Our target is a cytochrome b5 heme-binding domain-containing protein from the tardigrade Ramazzottius varieornatus.

Here is its sequence: MTSDGARMSKAEEQTFSWSEISQHTSANSLWVVVRDKTSPGSPLRVYDVTNFQKTHPGGHLILLKYAGTECSRAFAAVGHSKYAIKRMSQYRIGIAEADNVEPRK

We start from this 88-residue minibinder: SEAELRAEIERLWRALDREIARMREMVREDGGKSEIARDGPRQARRLADKLRRNPPPPERLREKLQEYVEGIRDFLRIVRYERRAARQ

Here is the predicted structure of the unmutated complex.
């Protein structure tokens, strides 16, 4: 096993608790969570979209509506475009813990 | 080609204007009561004006225009979905 801890730091190795995620619900710190069904294990990916608010073409209030929660159903129900998905990837900061307190919406 | 890229950019500018107009129509449909619906066209116009005033190189401009157009289409779907759910 590569036990050396040689400096492999990757964003997706950071795991956030739902207690922490649920506190990022303001314009000053805004996180959303989306399940990635295309990756093994279907991880819940956490995105810090605080700085996306000013460049989101639908405005910042729609982002605030889903702040601090898993919004996978909204993504799936409305069929977010491949451009939206690609844009989101640059805001990825890690994954949410698997056994979570009930996510809203 | 450069000519094809320029033509695509022109089409995307027209599409962006069209989608912003659809956002404004959605605001009028509920009498301007939804803050989320009103927030959308204001920011989309601000972003479009900023992009027109200080455009990046053409290939990047095409990417940003496509991103904005598709982002507005996604926004419109979300707002319509939520309005239908609220009406039951």

The site includes the target's loop from Lys54 to Gly59, nonpolar helical residues such as Leu61, Ile62 and Val78, and the positive charges of Lys65 and Arg87. The binder meets it with its second and third helices. All the structures and binding changes we discuss are computed by a model, and none is measured. Mutations are always in the binder, and each design is built on and compared with the best so far, which we call the baseline.

## Design 1: position 74

With glutamine in place of Asp74, the binder is predicted to bind far worse. The aspartate hydrogen-bonds to the target's Ser81, while the mutant cannot be placed reliably. A short acidic side chain may suit this spot, but we have no new contacts to check that against.

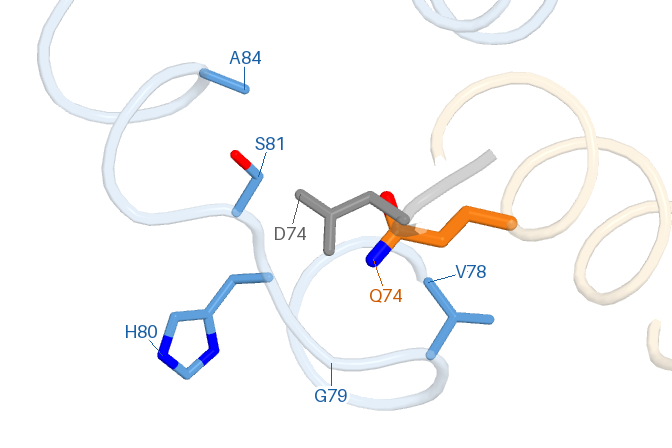
Glutamine (orange) in place of Asp74 (gray), near target residues Val78, Ser81 and Ala84 (blue). Throughout, dashed lines are the polar contacts of just the one model drawn; the text goes by what most predictions agree on, which may be fewer bonds.

## Design 2: positions 43 and 66

Glutamate in place of Gln43, with leucine in place of Gln66, is expected to hurt badly. In the baseline, Gln43 hydrogen-bonds to the backbone of target Gln53 and His56, and Gln66 rests against target Tyr83. No dependable complex emerges, and this design cannot separate the two mutations.

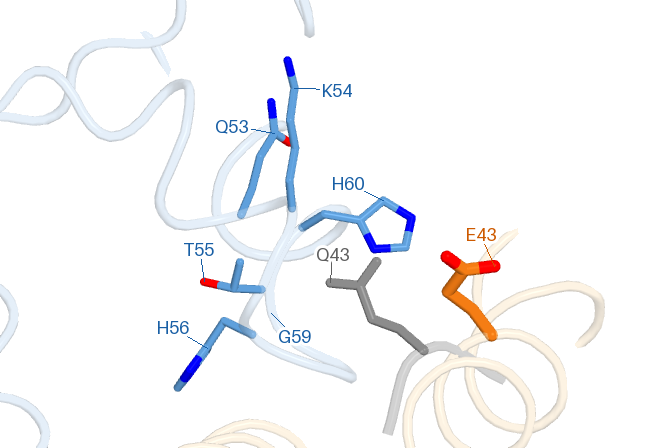
Glutamate in place of Gln43, beside target Gln53, His56 and Gly59.

## Design 3: positions 77 and 78

Now take alanine in place of Arg77 and leucine in place of Ile78: predicted affinity is higher. Both positions still touch target Val78, but the leucine also reaches target Ile62, Tyr66 and Ala74. Branching farther from the backbone may let it fill this nonpolar patch, though the alanine could contribute too.

Binder Asp74 loses its hydrogen bond to target Ser81, so that bond seems dispensable. This becomes our baseline.

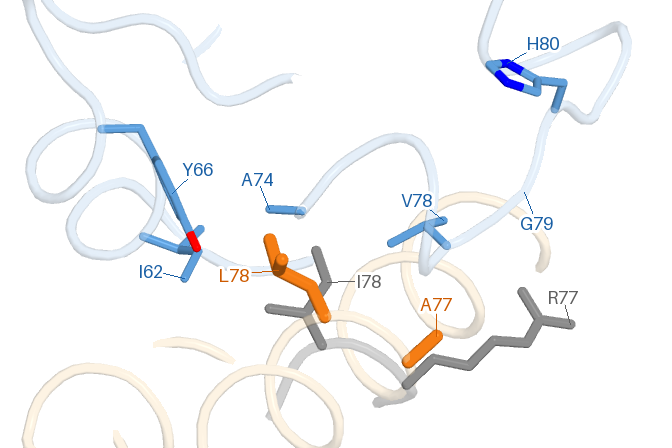
Alanine in place of Arg77 and leucine in place of Ile78, with target Ile62, Tyr66, Ala74 and Val78.

## Design 4: positions 74 and 78

Methionine in place of both Asp74 and Leu78 is predicted to be very damaging. Both baseline residues touch target Val78, and the mutant's position is uncertain. Flexible methionine may fit the patch less snugly than leucine, or the lost charge may matter.

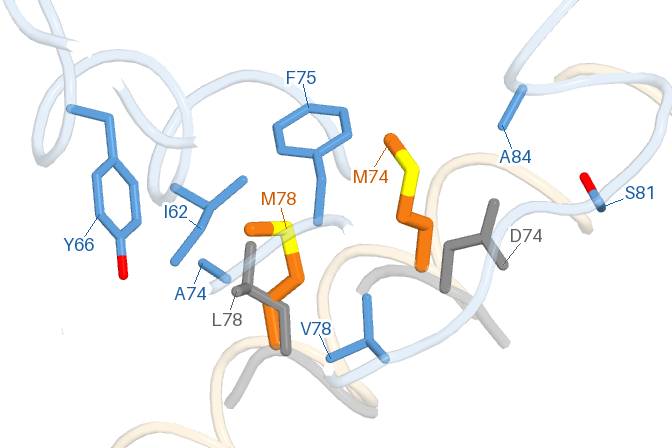
Methionines in place of Asp74 and Leu78, near target Ile62, Tyr66, Val78 and Ser81.

## Design 5: positions 47 and 82

With glutamate in place of Leu47 and aspartate in place of Glu82, the design is much less likely to bind, by the model. Leu47 covers target Thr55 and Pro57, while Glu82 forms a salt bridge with target Lys65 and a hydrogen bond with target Tyr66. Lacking a trustworthy structure, we can only suspect a buried charge at 47 or insufficient reach at 82.

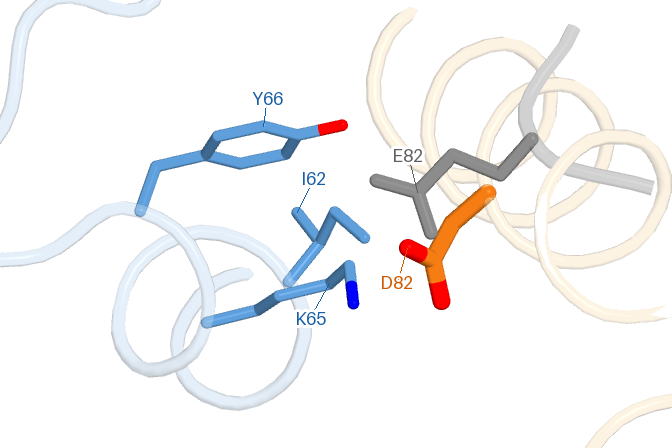
Aspartate in place of Glu82, with target Ile62, Lys65 and Tyr66.

## Design 6: position 67

Arginine in place of Glu67 leaves predicted affinity far lower. The glutamate forms a salt bridge with target Arg87, so reversing its charge probably turns attraction into repulsion. The model finds no convincing arrangement for this mutant.

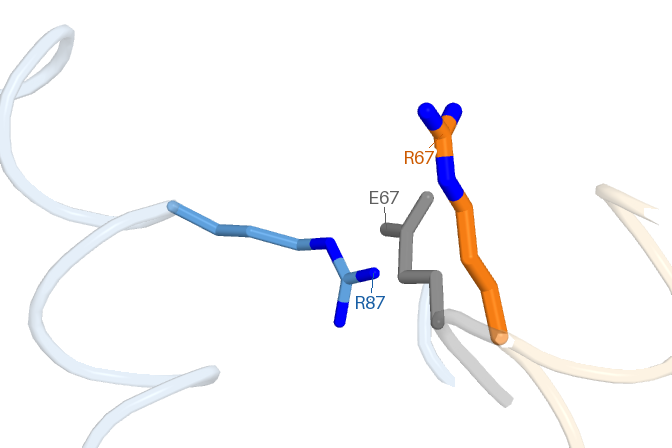
Arginine in place of Glu67, with target Arg87.

## Design 7: position 43

Glutamate in place of Gln43, this time alone, is predicted to bind much worse. The complex is uncertain, but chemistry suggests why: glutamine's amide can donate hydrogen bonds to the target's backbone carbonyls, whereas charged glutamate, though similar in shape, cannot.

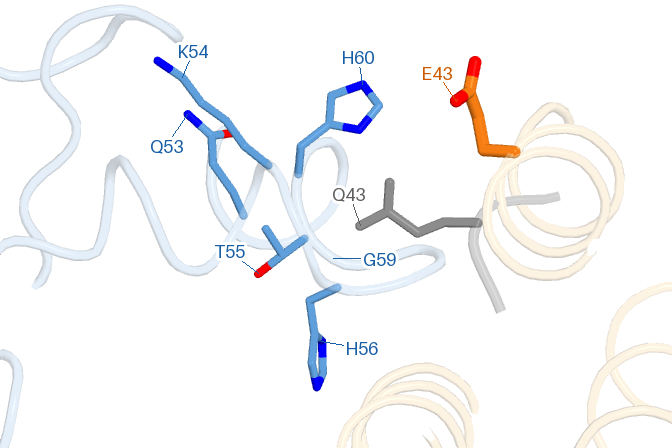
Glutamate in place of Gln43, near target Gln53, Lys54 and His56.

## Design 8: positions 36 and 47

Proline in place of Ile36, together with phenylalanine in place of Leu47, is expected to hurt greatly. Ile36 normally lies against target Leu61, Ile62 and Lys65. Proline may disturb the binder's second helix, or phenylalanine may crowd target Pro57, but we have no reliable structure to decide.

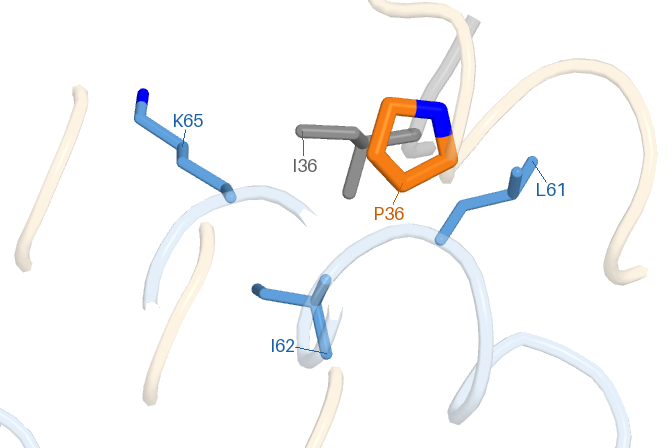
Proline in place of Ile36, beside target Leu61, Ile62 and Lys65.

## Design 9: positions 66 and 81

With glutamate in place of both Gln66 and Tyr81, predicted affinity is much lower. Gln66 meets target Tyr83, and Tyr81 covers target Ala74 and Ala77. Charges plausibly suit these largely nonpolar surfaces poorly, although the new contacts are unresolved.

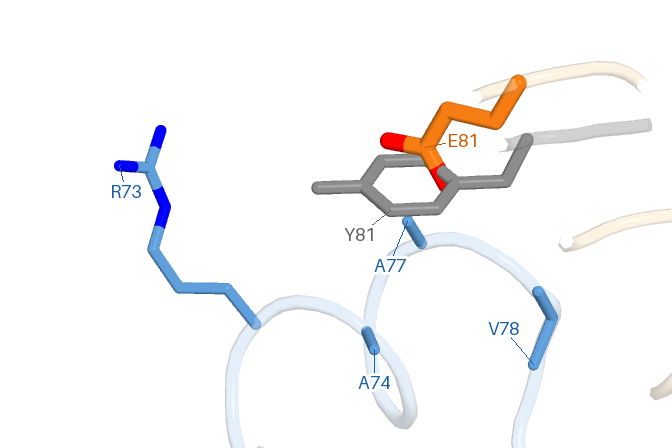
Glutamate in place of Tyr81, near target Arg73, Ala74 and Ala77.

## Design 10: positions 66 and 74

Serine in place of Gln66 plus glutamate in place of Asp74 is predicted to be highly damaging. The small serine lets go of target Tyr83, while the glutamate still touches target Val78. Binder Glu67 also loses its packing against target Arg87. That edge of the interface may loosen, through either mutation.

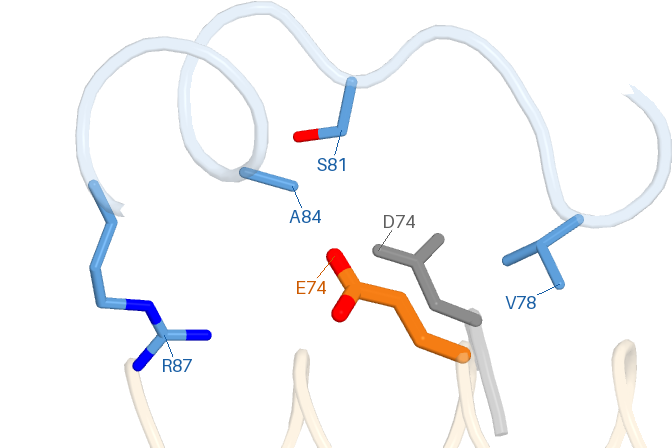
Glutamate in place of Asp74, with target Val78, Ser81 and Arg87.

## Design 11: positions 13 and 85

Tyrosine in place of Trp13, with arginine in place of Ala85, is expected to help. Neither position holds a consistent contact with the target, before or after. Elsewhere, binder Ile72 and Glu82 lose packing against target Pro57 and Tyr66, respectively, so the contacts do not explain the gain. We carry both mutations forward.

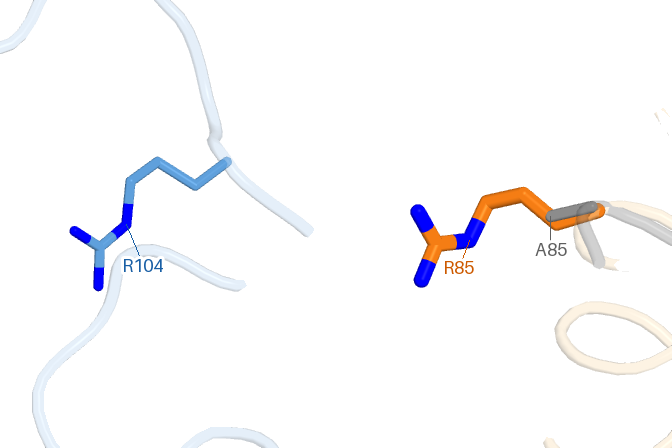
Arginine in place of Ala85, with target Arg104.

## Design 12: position 43

With asparagine in place of Gln43, the design is predicted to bind far worse. Asparagine still touches target Gly59, but the hydrogen bonds to target Gln53 and His56 disappear, as do those from binder Asp39 to the backbone of target His60 and Leu61. The amide is probably one carbon short, and new contacts with target Pro57 and Arg73 apparently cannot compensate.

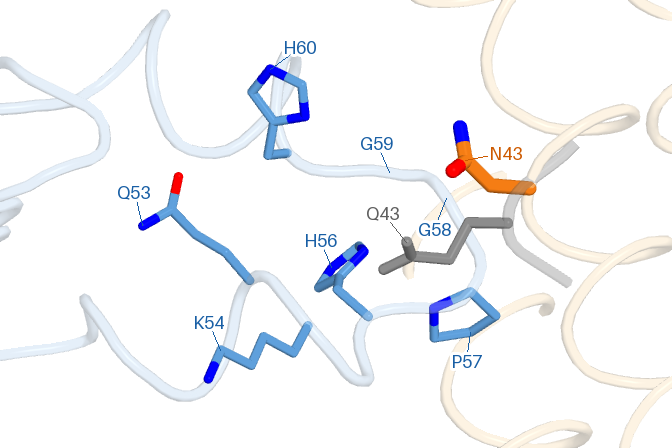
Asparagine in place of Gln43, beside target Gln53, His56 and Gly59.

## Design 13: position 41

Tyrosine in place of Pro41 is predicted to be advantageous. Neither residue engages the target steadily, and binder Asp39 merely loses touch with target Gly59, so contacts offer no explanation. Perhaps removing proline steadies the second helix. The tyrosine joins the baseline.

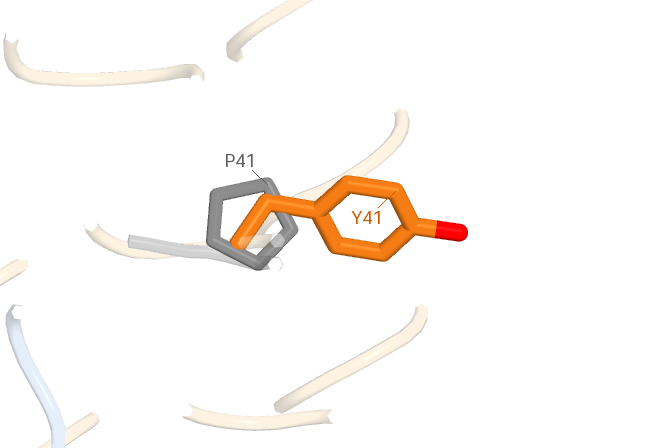
Tyrosine in place of Pro41, with no target residue near enough to show.

## Design 14: positions 67 and 82

Aspartate in place of Glu67 and proline in place of Glu82 lower the predicted affinity. Aspartate keeps the salt bridge to target Arg87 but loses the packing. Proline gives up target Lys65 and Tyr66, and may also strain the helix. Either mutation could be responsible.

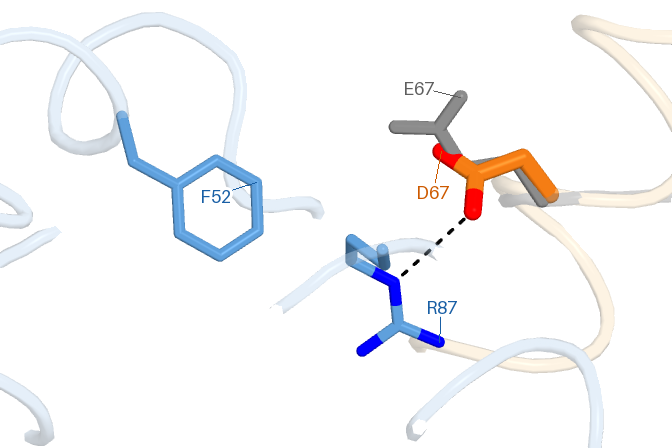
Aspartate in place of Glu67, near target Phe52 and Arg87.

## Design 15: positions 75 and 81

Put valine in place of Phe75 and lysine in place of Tyr81, and the design is less likely to bind, by the model. Valine keeps target Gly58 but misses Ile62, and lysine leaves target Ala74 and Ala77. Binder Ala77 and Leu78 also lose target Val78, suggesting a wider loss of nonpolar packing despite some new contacts elsewhere.

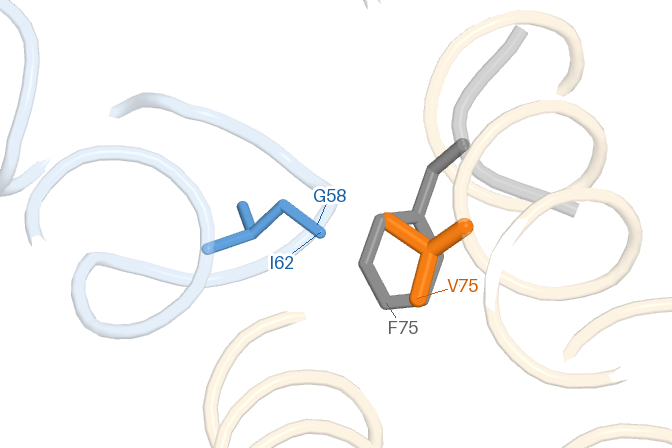
Valine in place of Phe75, with target Gly58 and Ile62.

## Design 16: positions 39 and 74

Threonine in place of Asp39, alongside alanine in place of Asp74, is expected to hurt severely. Threonine stays against target Leu61 but loses the backbone hydrogen bonds to that residue and His60. Position 74 only grazes the target either way, yet it proved sensitive earlier, so both mutations remain suspects.

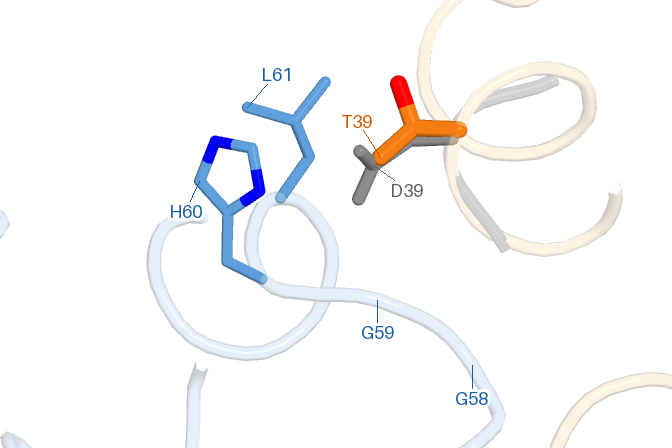
Threonine in place of Asp39, beside target His60 and Leu61.

## Design 17: position 75

With isoleucine in place of Phe75, the binder is predicted to bind worse. The side chain keeps target Gly58 but trades target Ile62 for His56. Like valine, it seems to lack the ring's reach.

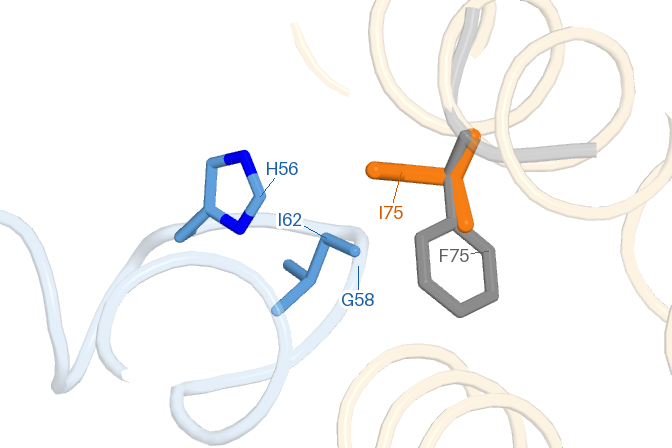
Isoleucine in place of Phe75, with target His56, Gly58 and Ile62.

## Design 18: positions 67 and 72

Tyrosine in place of Glu67 and lysine in place of Ile72 give far lower predicted affinity. Tyrosine touches target Phe52, Pro57 and Arg87, but cannot form the salt bridge. Lysine, like isoleucine, only brushes target Pro57, which binder Leu47 now leaves. The missing charge pair is a plausible cause, though the lysine may share the blame.

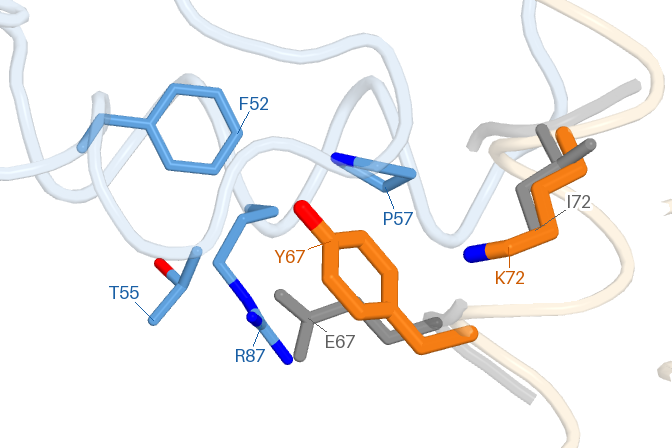
Tyrosine in place of Glu67 and lysine in place of Ile72, near target Phe52, Pro57 and Arg87.

## Design 19: position 39

Methionine in place of Asp39 is predicted to be strongly damaging. It touches target Leu61 without aspartate's hydrogen bonds. Binder Gln43 and Arg46 also lose their bonds to target Gln53 and Lys54, respectively. Despite new contacts with target Pro57 and Leu61, the polar grip on this loop seems to depend on the aspartate.

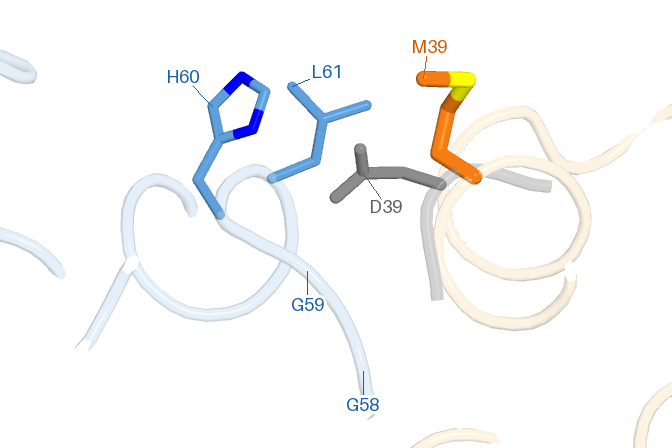
Methionine in place of Asp39, beside target Gly59, His60 and Leu61.

## What this target wants

Our best is design 13, predicted to bind far better than the start. It carries the new residues Tyr13, Tyr41, Ala77, Leu78 and Arg85.

Here is its sequence: SEAELRAEIERLYRALDREIARMREMVREDGGKSEIARDGYRQARRLADKLRRNPPPPERLREKLQEYVEGIRDFLALVRYERRRARQ

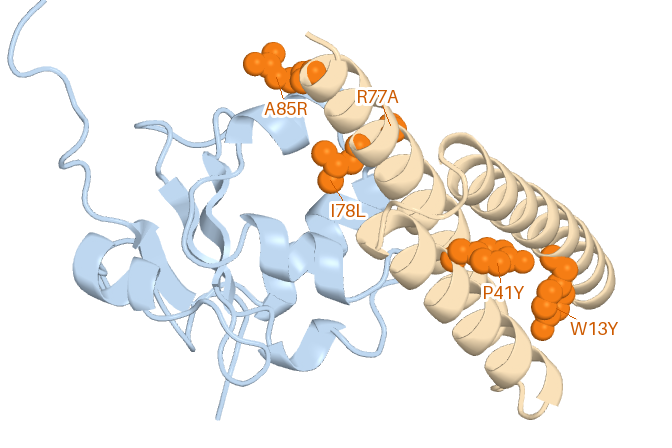
The whole final complex, with the target pale blue, the binder pale orange and the mutated side chains as orange spheres.

On the binder's second helix, the predictions favor precisely sized polar groups facing the target's backbone: Asp39 and Gln43, flanked by nonpolar Ile36 and Leu47. On the third, they favor an aromatic ring at 75 and leucine at 78 around target Ile62, with acids at 67 and 82 facing target Arg87 and Lys65. They also favor keeping binder Asp74, despite its sparse contacts. The evidence for positions 36, 47, 78 and 82, and for keeping binder Gln66 and Tyr81, comes only from paired mutations.

The predictions argue against changing the length or charge of Gln43, removing the acids at 39, 67 or 74, and shrinking Phe75. More tentatively, they favor keeping charges off the nonpolar contacts and proline out of the binding helices.